The target is the small subunit of nitrite reductase (NAD(P)H), or possibly one domain of it.

Target sequence: MDSKTKIKVSSIDSLTPLIGKKVVIEDKEIGLFLTEDGQIHAIQNRCPHKDGPLSEGTVSGDYVYCPLHDQKIDMNTGLVQSPDTGCVEVYQAVIHDGDVYICL

Starting binder sequence: SRAAREEVREMRRAYERDPEAAYDAAMERFRDRIEELDEEARDQFRRLLRYLARVERLPEEDPDRRARLRDIKRVLFKLMVRELAQ

The two are predicted to dock like this:
Amino acid sequence: MDSKTKIKVSSIDSLTPLIGKKVVIEDKEIGLFLTEDGQIHAIQNRCPHKDGPLSEGTVSGDYVYCPLHDQKIDMNTGLVQSPDTGCVEVYQAVIHDGDVYICL
Amino acid sequence: SRAAREEVREMRRAYERDPEAAYDAAMERFRDRIEELDEEARDQFRRLLRYLARVERLPEEDPDRRARLRDIKRVLFKLMVRELAQ
């Protein structure tokens, strides 16, 4: 009941802090981000504004900035920050034995 | 190698003393090597340099500008260290 299907999507060694990685799982396009403090974020990869690919955006702290118009998105909550609006789905990601899994 | 590990330690110590100067020195050394990197590494550098240029053009009063520049430069520096250690 408590766990969804865990899908291995990457090794931790293939991730570079602040550089997103696009993964596609069950037709979902997901942006995978490693923060400098070692936290993994997995979020819907398409920005709600103009469908910009968040995996190609810049990251600072727990925020990603969409590459099209610099919309700031909190990767913990999925909420687009003021003055913009909208949200993206947030997925649970875990690290196990050097690999990254997304819980669906 | 031992020589590579010592160079990396020297670069990290320089960064601790003066991050901006260490970044500038590393980038001067590394600028001409970017085109020689493998495809994945080259793409990472090009993406971060593009991000850096975009953030540099933000207004000075943008509350996120300084932190974003610092973070991008720090990651670029770490990548340069990684590539020089190989």
């Amino acid at each position: 009941m408590d766990s969804k299907t865990k899908i291995k999507v990457s090794s931790i060694d293939s991730l570079t802090p602040l550089i997103g990685k696009k993964v596609v799982i069950e037709d979902k396009e997901i942006g995978l981000f490693l923060t400098e403090d070692g936290q993994i974020h997995a979020i819907q990869n398409r920005c709600p504004h103009k469908d910009g690919p968040l995996s190609e955006g810049t990251v600072s702290g727990d925020y990603v900035y969409c590459p099209l118009h610099d919309q700031k998105i909190d990767m913990n909550t999925g909420l687009v920050q003021s003055p913009d609006t909208g949200c993206v789905e947030v997925y649970q990601a875990v690290i196990h034995d050097g690999d990254v899994y997304i819980c669906l | 190698s031992r020589a590579a590990r010592e160079e990396v330690r020297e670069m990290r110590r320089a960064y601790e003393r003066d991050p901006e100067a260490a970044y500038d020195a590393a980038m001067e050394r590394f600028r001409d090597r970017i085109e020689e990197l493998d495809e994945e590494a080259r793409d990472q550098f090009r993406r971060l340099l593009r991000y850096l240029a975009r953030v540099e053009r933000l207004p000075e009063e943008d509350p996120d500008r300084r932190a974003r520049l610092r973070d991008i430069k720090r990651v670029l520096f770490k990548l340069m260290v990684r590539e020089l250690a190989q």

Every structure and every verdict on binding here comes from a computed prediction of the interface, and none has been checked by experiment.

## Round 1: Arg54 and Asp64

The binder takes two replacements, Arg54 to Asn and Asp64 to Ser. Arg54 rests on the target's Pro67 and hydrogen-bonds to its backbone. Asp64 lies against the target's Tyr65, hydrogen-bonds to it and forms a salt bridge with Lys72.

The variant is expected to be a weaker binder, so the starting design remains the template. Asn54 makes no lasting contact, and Ser64 keeps only the packing on Tyr65. Lost reach and lost charge could both contribute.

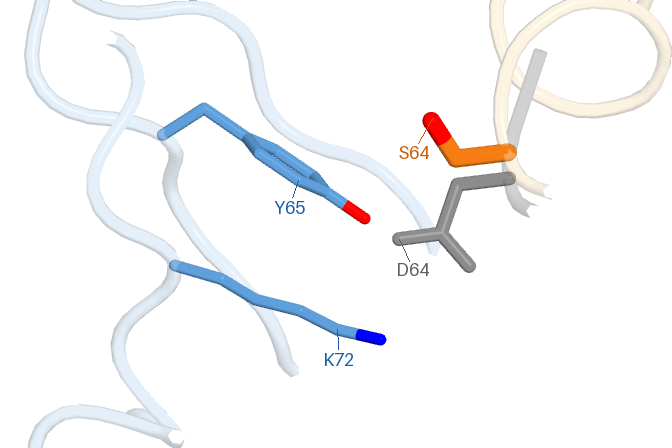
Asp64 to Ser beside the target's Tyr65 and Lys72, with the old side chain gray, the new one orange and target residues blue. Only one of the repeated predictions is pictured each time, with dashes for its possible hydrogen bonds; some don't hold up in repeat predictions, and the text doesn't count them.

## Round 2: Tyr51

Tyr51 to Lys alters a residue of the binder's third helix that covers the target's Glu56, Gly57 and Thr58 and hydrogen-bonds to the Glu56 backbone.

A weaker binder is expected, and the template stays. Lys51 touches the target's Ile19 and Thr58 and bonds to the backbone of Glu56 and Gly57. The binder's Val55 reaches Thr58, while its Gln44 no longer packs on Ile19. Backbone hydrogen bonds probably do not repay the cost of taking a charge partly out of water.

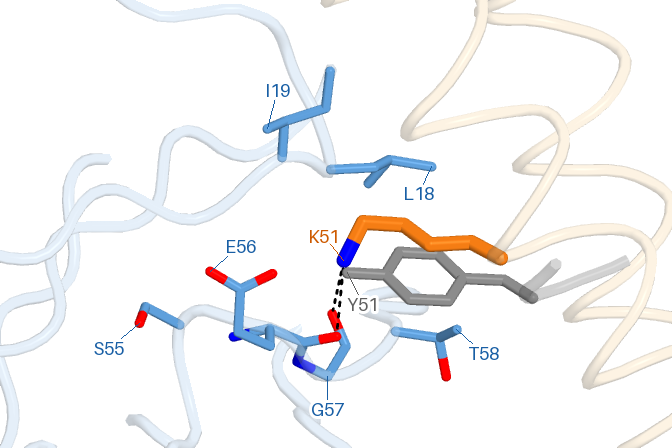
Tyr51 to Lys, with the target's Ile19, Glu56, Gly57 and Thr58.

## Round 3: Arg47 and Asp64

Arg47 to Tyr is combined with Asp64 to Ile. The binder's Arg47 donates a hydrogen bond to the backbone of the target's Ser55, and Asp64 engages the target's Tyr65 and Lys72.

This pair is expected to make a far weaker binder and is dropped. The prediction finds no reliable placement on the target. Two charged side chains have given way to bulky, neutral ones, and either change could be responsible.

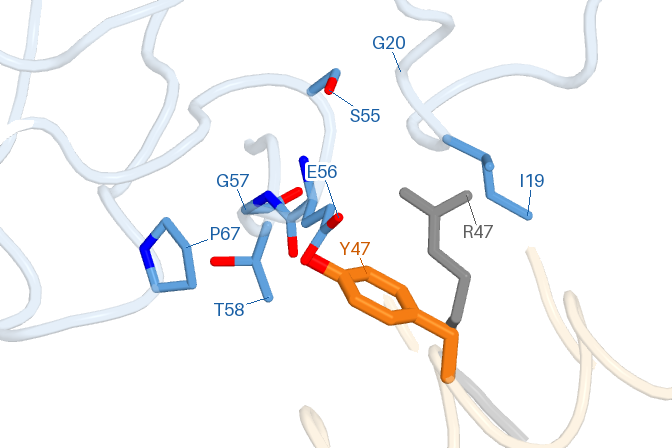
Arg47 to Tyr laid onto the template's pose, near the target's Ile19, Ser55 and Glu56.

## Round 4: Ile72

In the binder's fourth helix, Ile72 to Thr changes a residue that only grazes the target's Thr58.

The template is retained, as the variant is expected to be a weaker binder. Thr72 does pack on Thr58, but the whole binder shifts. Its Arg47, Arg54 and Asp71 gain contacts with the target's Glu56, Asp70 and Ser60, respectively. Meanwhile its Gln44 lets go of the target's Thr16 and Ile19, and its Leu48 leaves Ile19. The hold on that loop seems worth more than the gains.

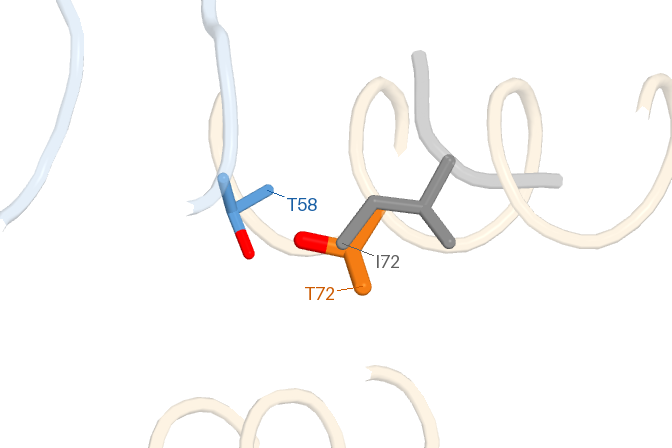
Ile72 to Thr opposite the target's Thr58.

## Round 5: Asp64

Asp64 to Glu lengthens the binder's acidic partner for the target's Tyr65 and Lys72 by one carbon.

The variant is expected to be an equally good binder, more or less, and the template keeps Asp. Glu64 preserves the hydrogen bond and salt bridge, while its packing moves from Tyr65 to Lys72. The carboxylate apparently matters more than the length of its tether.

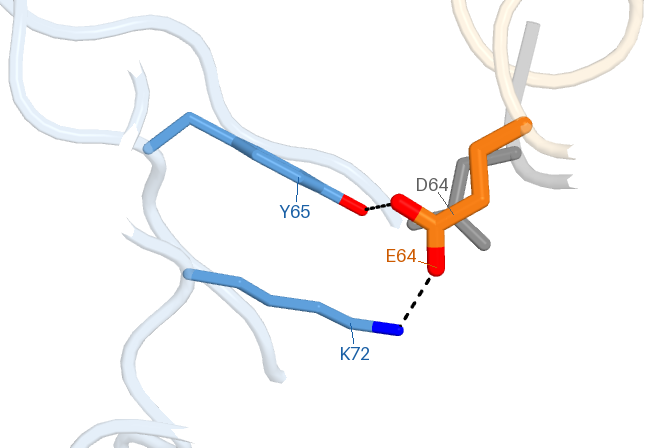
Asp64 to Glu, with the target's Tyr65 and Lys72.

## Round 6: Asp71

Asp71 to Lys reverses a charge on the binder's fourth helix. The aspartate hydrogen-bonds to the target's Ser60 and sits near the like charge of the target's Glu36.

The expectation is a far weaker binder, with no dependable pose, and Asp71 stays. Although lysine could in principle pair with Glu36, it cannot accept a hydrogen bond from Ser60, and it needs more room. Either may outweigh the relief of repulsion.

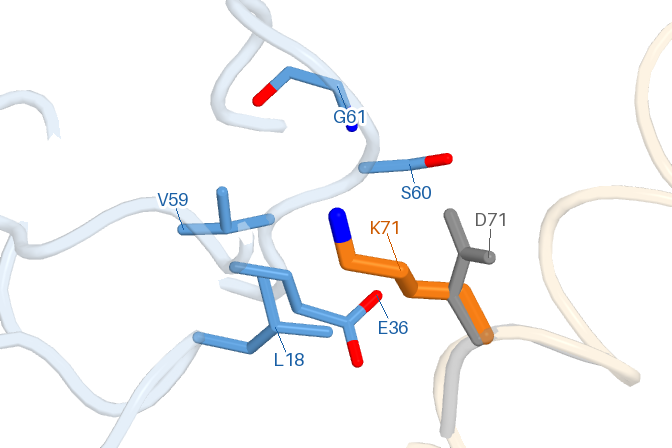
Asp71 to Lys laid onto the template's pose, near the target's Leu18, Glu36 and Ser60.

## Round 7: Asp71

Asp71 to Met puts a neutral, flexible side chain where the binder's aspartate meets the target's Ser60 and Glu36.

This too is expected to be a far weaker binder, and it is set aside. Again no placement can be trusted. Since neutralizing the charge fares as poorly as reversing it, the short side chain's bond to Ser60 probably counts for more than the repulsion from Glu36.

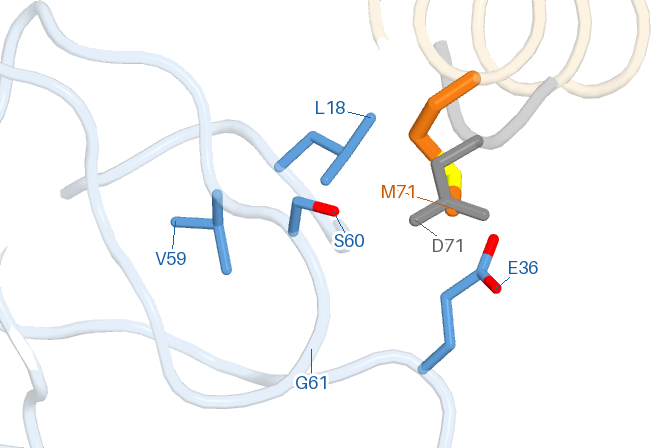
Asp71 to Met, with the target's Leu18, Glu36 and Ser60.

## Round 8: Tyr51

Tyr51 to Met removes the binder's aromatic ring from the target's Glu56, Gly57 and Thr58, along with its hydrogen bond to the Glu56 backbone.

The result is expected to be a stronger binder and becomes the template. Met51 packs only on Thr58, and the binder's Arg54 now bonds to the Glu56 backbone in place of Pro67. Contacts alone do not explain the gain, but with lysine it suggests that this site prefers a side chain without a polar tip.

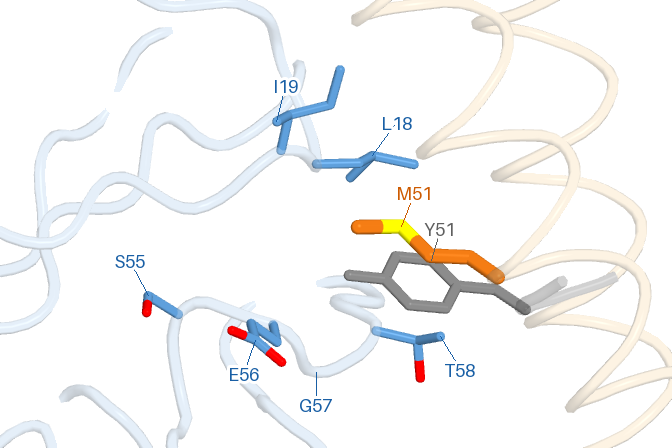
Tyr51 to Met, with the target's Ile19, Glu56, Gly57 and Thr58.

## Round 9: Met51 and Arg54

Met51 to Tyr comes together with Arg54 to Lys. In the template, Met51 lies on the target's Thr58 and Arg54 bonds to the backbone of the target's Glu56.

Neither is kept, because the variant is expected to be a weaker binder. Tyr51 resumes its former contacts, and Lys54 bonds to the backbone of the target's Pro67. The binder's Asp62 also moves away from the like-charged Asp70 of the target. Restoring tyrosine could account for the decline, leaving the effect of Lys54 unresolved.

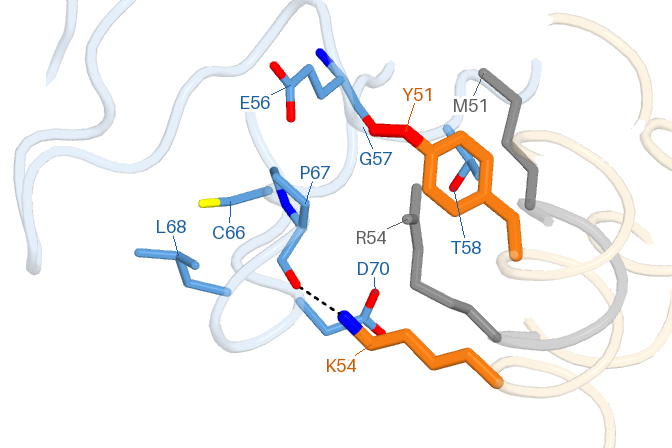
Met51 to Tyr and Arg54 to Lys, with the target's Glu56, Thr58 and Pro67.

## Round 10: Gln44 and Arg47

The replacements are Gln44 to Arg and Arg47 to Lys. Both binder residues pack on the target's Ile19. Gln44 also hydrogen-bonds to the target's Thr16, and Arg47 to the backbone of Gly20 and Ser55.

Together they give what is expected to be a stronger binder, the new template. Arg44 lies against Thr16 and Ile19, and Lys47 against Ile19, without the earlier hydrogen bonds. Their long aliphatic stems may cover the loop well while the charged ends stay in water, but neither can be credited separately.

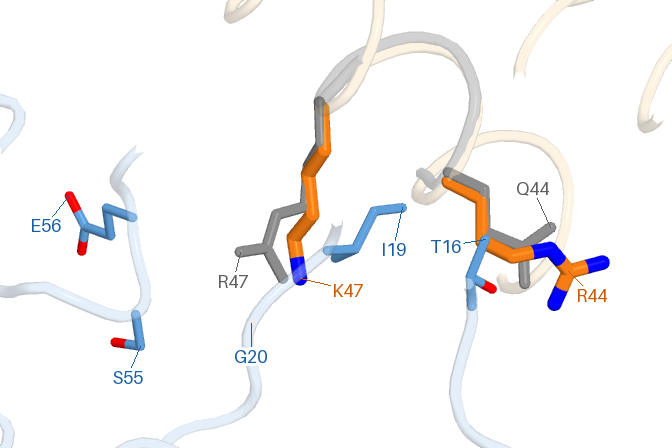
Gln44 to Arg and Arg47 to Lys, with the target's Thr16, Ile19, Gly20 and Ser55.

## Round 11: Met51 and Arg68

Met51 to Glu is paired with Arg68 to Tyr. The binder's Met51 touches the target's Thr58. Arg68 hydrogen-bonds to that same threonine, lies on the target's Tyr65 and forms a salt bridge with Asp70.

A far weaker binder is expected, with no credible pose, and the template stands. Glu51 would bring negative charge near the target's Glu56, while Tyr68 cannot supply the salt bridge. Both are plausible causes.

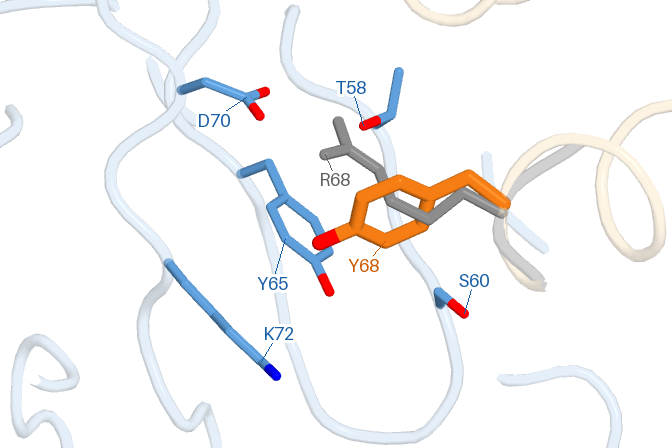
Arg68 to Tyr laid onto the template's pose, near the target's Thr58, Tyr65 and Asp70.

## Round 12: Asp32

Asp32 to Gly falls in the binder's second helix, at a position with no persistent target contact.

The variant is expected to be neither a stronger nor a weaker binder, and is not adopted. Gly32 also stays clear of the target. Glycine can destabilize a helix, but no cost shows in the predicted interface.

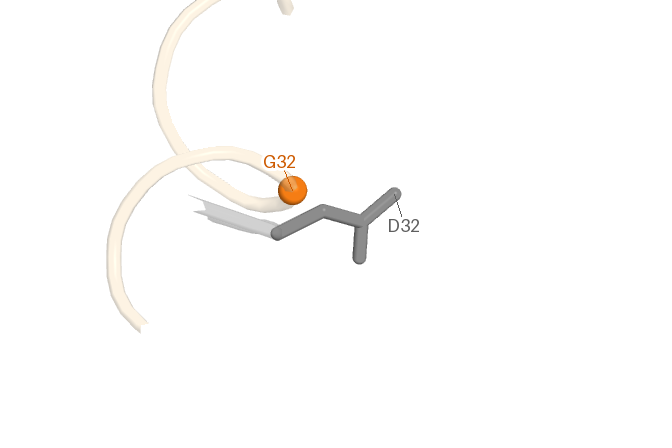
Asp32 to Gly, with no target residue near enough to be drawn.

## Round 13: Lys47

Lys47 to Leu places a purely hydrocarbon side chain where the binder's lysine rests on the target's Ile19.

Leucine is expected to give a weaker binder, so Lys47 remains. Leu47 still packs on Ile19, and the contacts offer no clear explanation. A positive, flexible residue may suit a position that is also near the target's acidic Glu56.

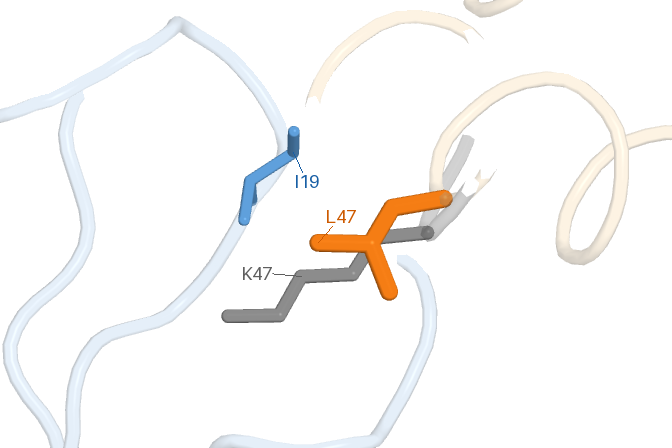
Lys47 to Leu beside the target's Ile19.

## Round 14: Met51

Met51 to Phe introduces an aromatic ring where the binder's methionine contacts the target's Thr58.

This variant is expected to be a stronger binder and takes over as the template. Phe51 spreads across the target's Ile19, Glu56, Gly57 and Thr58, and the binder's Arg68 adds packing on the target's Ser60. Phenylalanine seems to unite the breadth of tyrosine with the nonpolar character of methionine, leaving no hydroxyl or charge to accommodate.

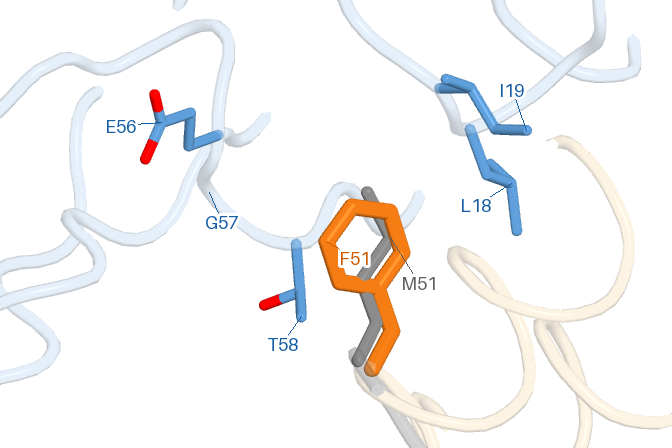
Met51 to Phe, with the target's Ile19, Glu56, Gly57 and Thr58.

## Round 15: Leu48 and Leu58

The binder takes Leu48 to Val and Leu58 to Asn. Leu48 packs on the target's Ile19, while Leu58, in a loop, just brushes the target's Asp70.

The outcome is expected to be a far weaker binder, and both leucines stay. Val48 still meets Ile19, Asn58 hydrogen-bonds to Asp70, and the binder's Lys47 gains a salt bridge with the target's Glu56. These contacts do not explain the drop. Valine is smaller and less suited to a helix, and either leucine may support the binder's own fold.

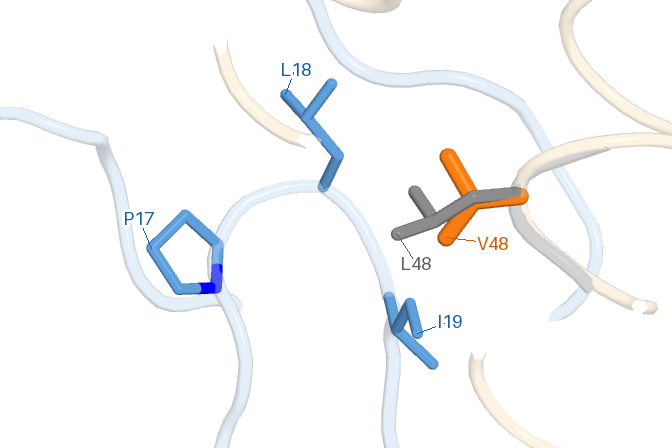
Leu48 to Val, with the target's Pro17, Leu18 and Ile19.

## Round 16: Arg68

Arg68 to Asn shortens a binder side chain that packs on the target's Ser60 and Tyr65, hydrogen-bonds to Thr58 and pairs with Asp70.

With asparagine, the design is expected to be a far weaker binder, and the template is unchanged. Asn68 manages only a hydrogen bond to Ser60. The binder's Arg54 abandons the target's Glu56 backbone for a salt bridge with Asp70, and the binder's Arg50 pairs with Glu56. Evidently these bridges cannot stand in for an arginine that combines charge, hydrogen bonding and packing.

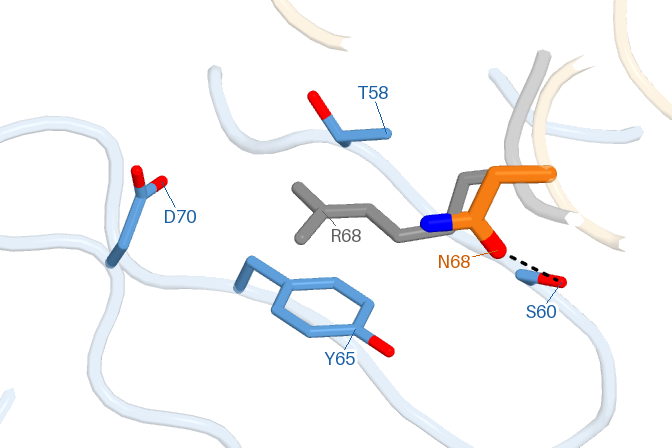
Arg68 to Asn, with the target's Thr58, Ser60, Tyr65 and Asp70.

## Round 17: Arg68

Arg68 to Gly removes altogether the binder side chain spanning the target's Thr58, Ser60, Tyr65 and Asp70.

Once more a far weaker binder is expected, and Arg68 is kept. Gly68 hardly reaches Ser60. The binder's Arg54 again turns to Asp70 and its Lys47 pairs with the target's Glu56, but its Asp64 loses the hydrogen bond to Tyr65. Arg68 may therefore steady its neighbors as well as making contacts of its own.

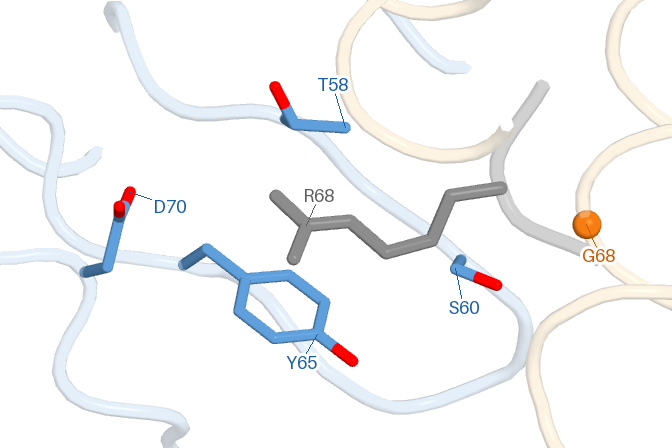
Arg68 to Gly, with the target's Thr58, Ser60, Tyr65 and Asp70.

## Round 18: Arg44 and Asp71

Arg44 to Lys accompanies Asp71 to Met. The binder's Arg44 covers the target's Thr16 and Ile19, and Asp71 bonds to the target's Ser60 near Glu36.

The variant is expected to be a weaker binder and is not carried forward. Lys44 keeps the same packing partners. Met71, in a defined pose this time, lies on the target's Leu18 and Glu36, and the binder's Val75 reaches the target's Pro17. Losing the Ser60 bond is a likely cost, consistent with round 7, though Lys44 may contribute.

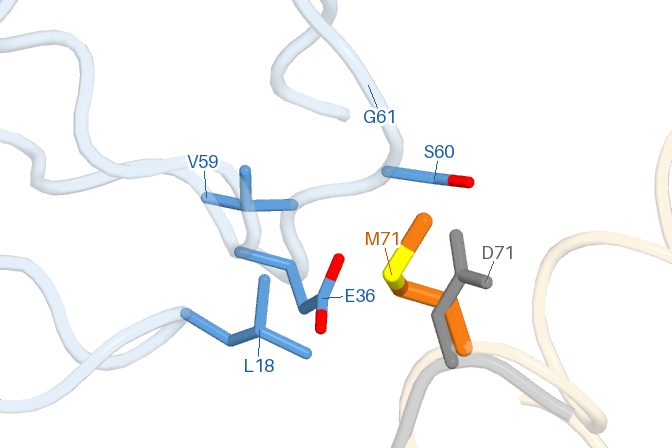
Asp71 to Met, with the target's Leu18, Glu36 and Ser60.

## What the target favors

The best design is the template from round 14, which differs from the start by Gln44 to Arg, Arg47 to Lys and Tyr51 to Phe. It is expected to be a far stronger binder than the starting design, and its interface is predicted with confidence.

Final binder sequence: SRAAREEVREMRRAYERDPEAAYDAAMERFRDRIEELDEEARDRFRKLLRFLARVERLPEEDPDRRARLRDIKRVLFKLMVRELAQ

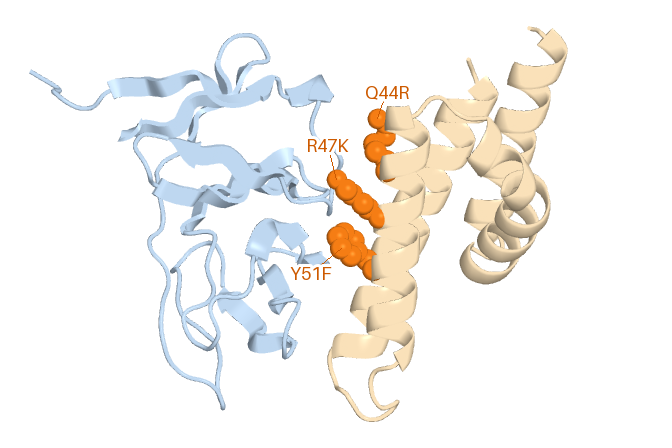
The final complex, with the target pale blue, the binder pale orange and the side chains that differ from the start as orange spheres.

On the binder's third helix, the predictions favor a broad, nonpolar side chain at position 51, with Phe the best of those tried, over the target's Ile19 and Glu56 to Thr58. The binder's Arg44, Lys47 and Leu48 complete the cover of Ile19, and long basic residues suit positions 44 and 47. Arg54 reaches the target's Glu56 backbone.

On the fourth helix, they favor Arg68 for the target's Thr58, Ser60, Tyr65 and Asp70, an acid at position 64 for the target's Tyr65 and Lys72, and Asp71 for Ser60. The binder's Arg74 and Lys78 pair with the target's Glu36, while Val75 and Leu79 pack on its Leu18 and Thr16, although none of these positions is varied here.

The predictions argue against a polar or charged tip at binder position 51, leucine at 47, a short side chain at 68, lysine or methionine at 71, threonine at 72, and replacing Leu48 and Leu58 together. Extra hydrogen bonds and salt bridges do not appear to make up for disturbing the main contacts.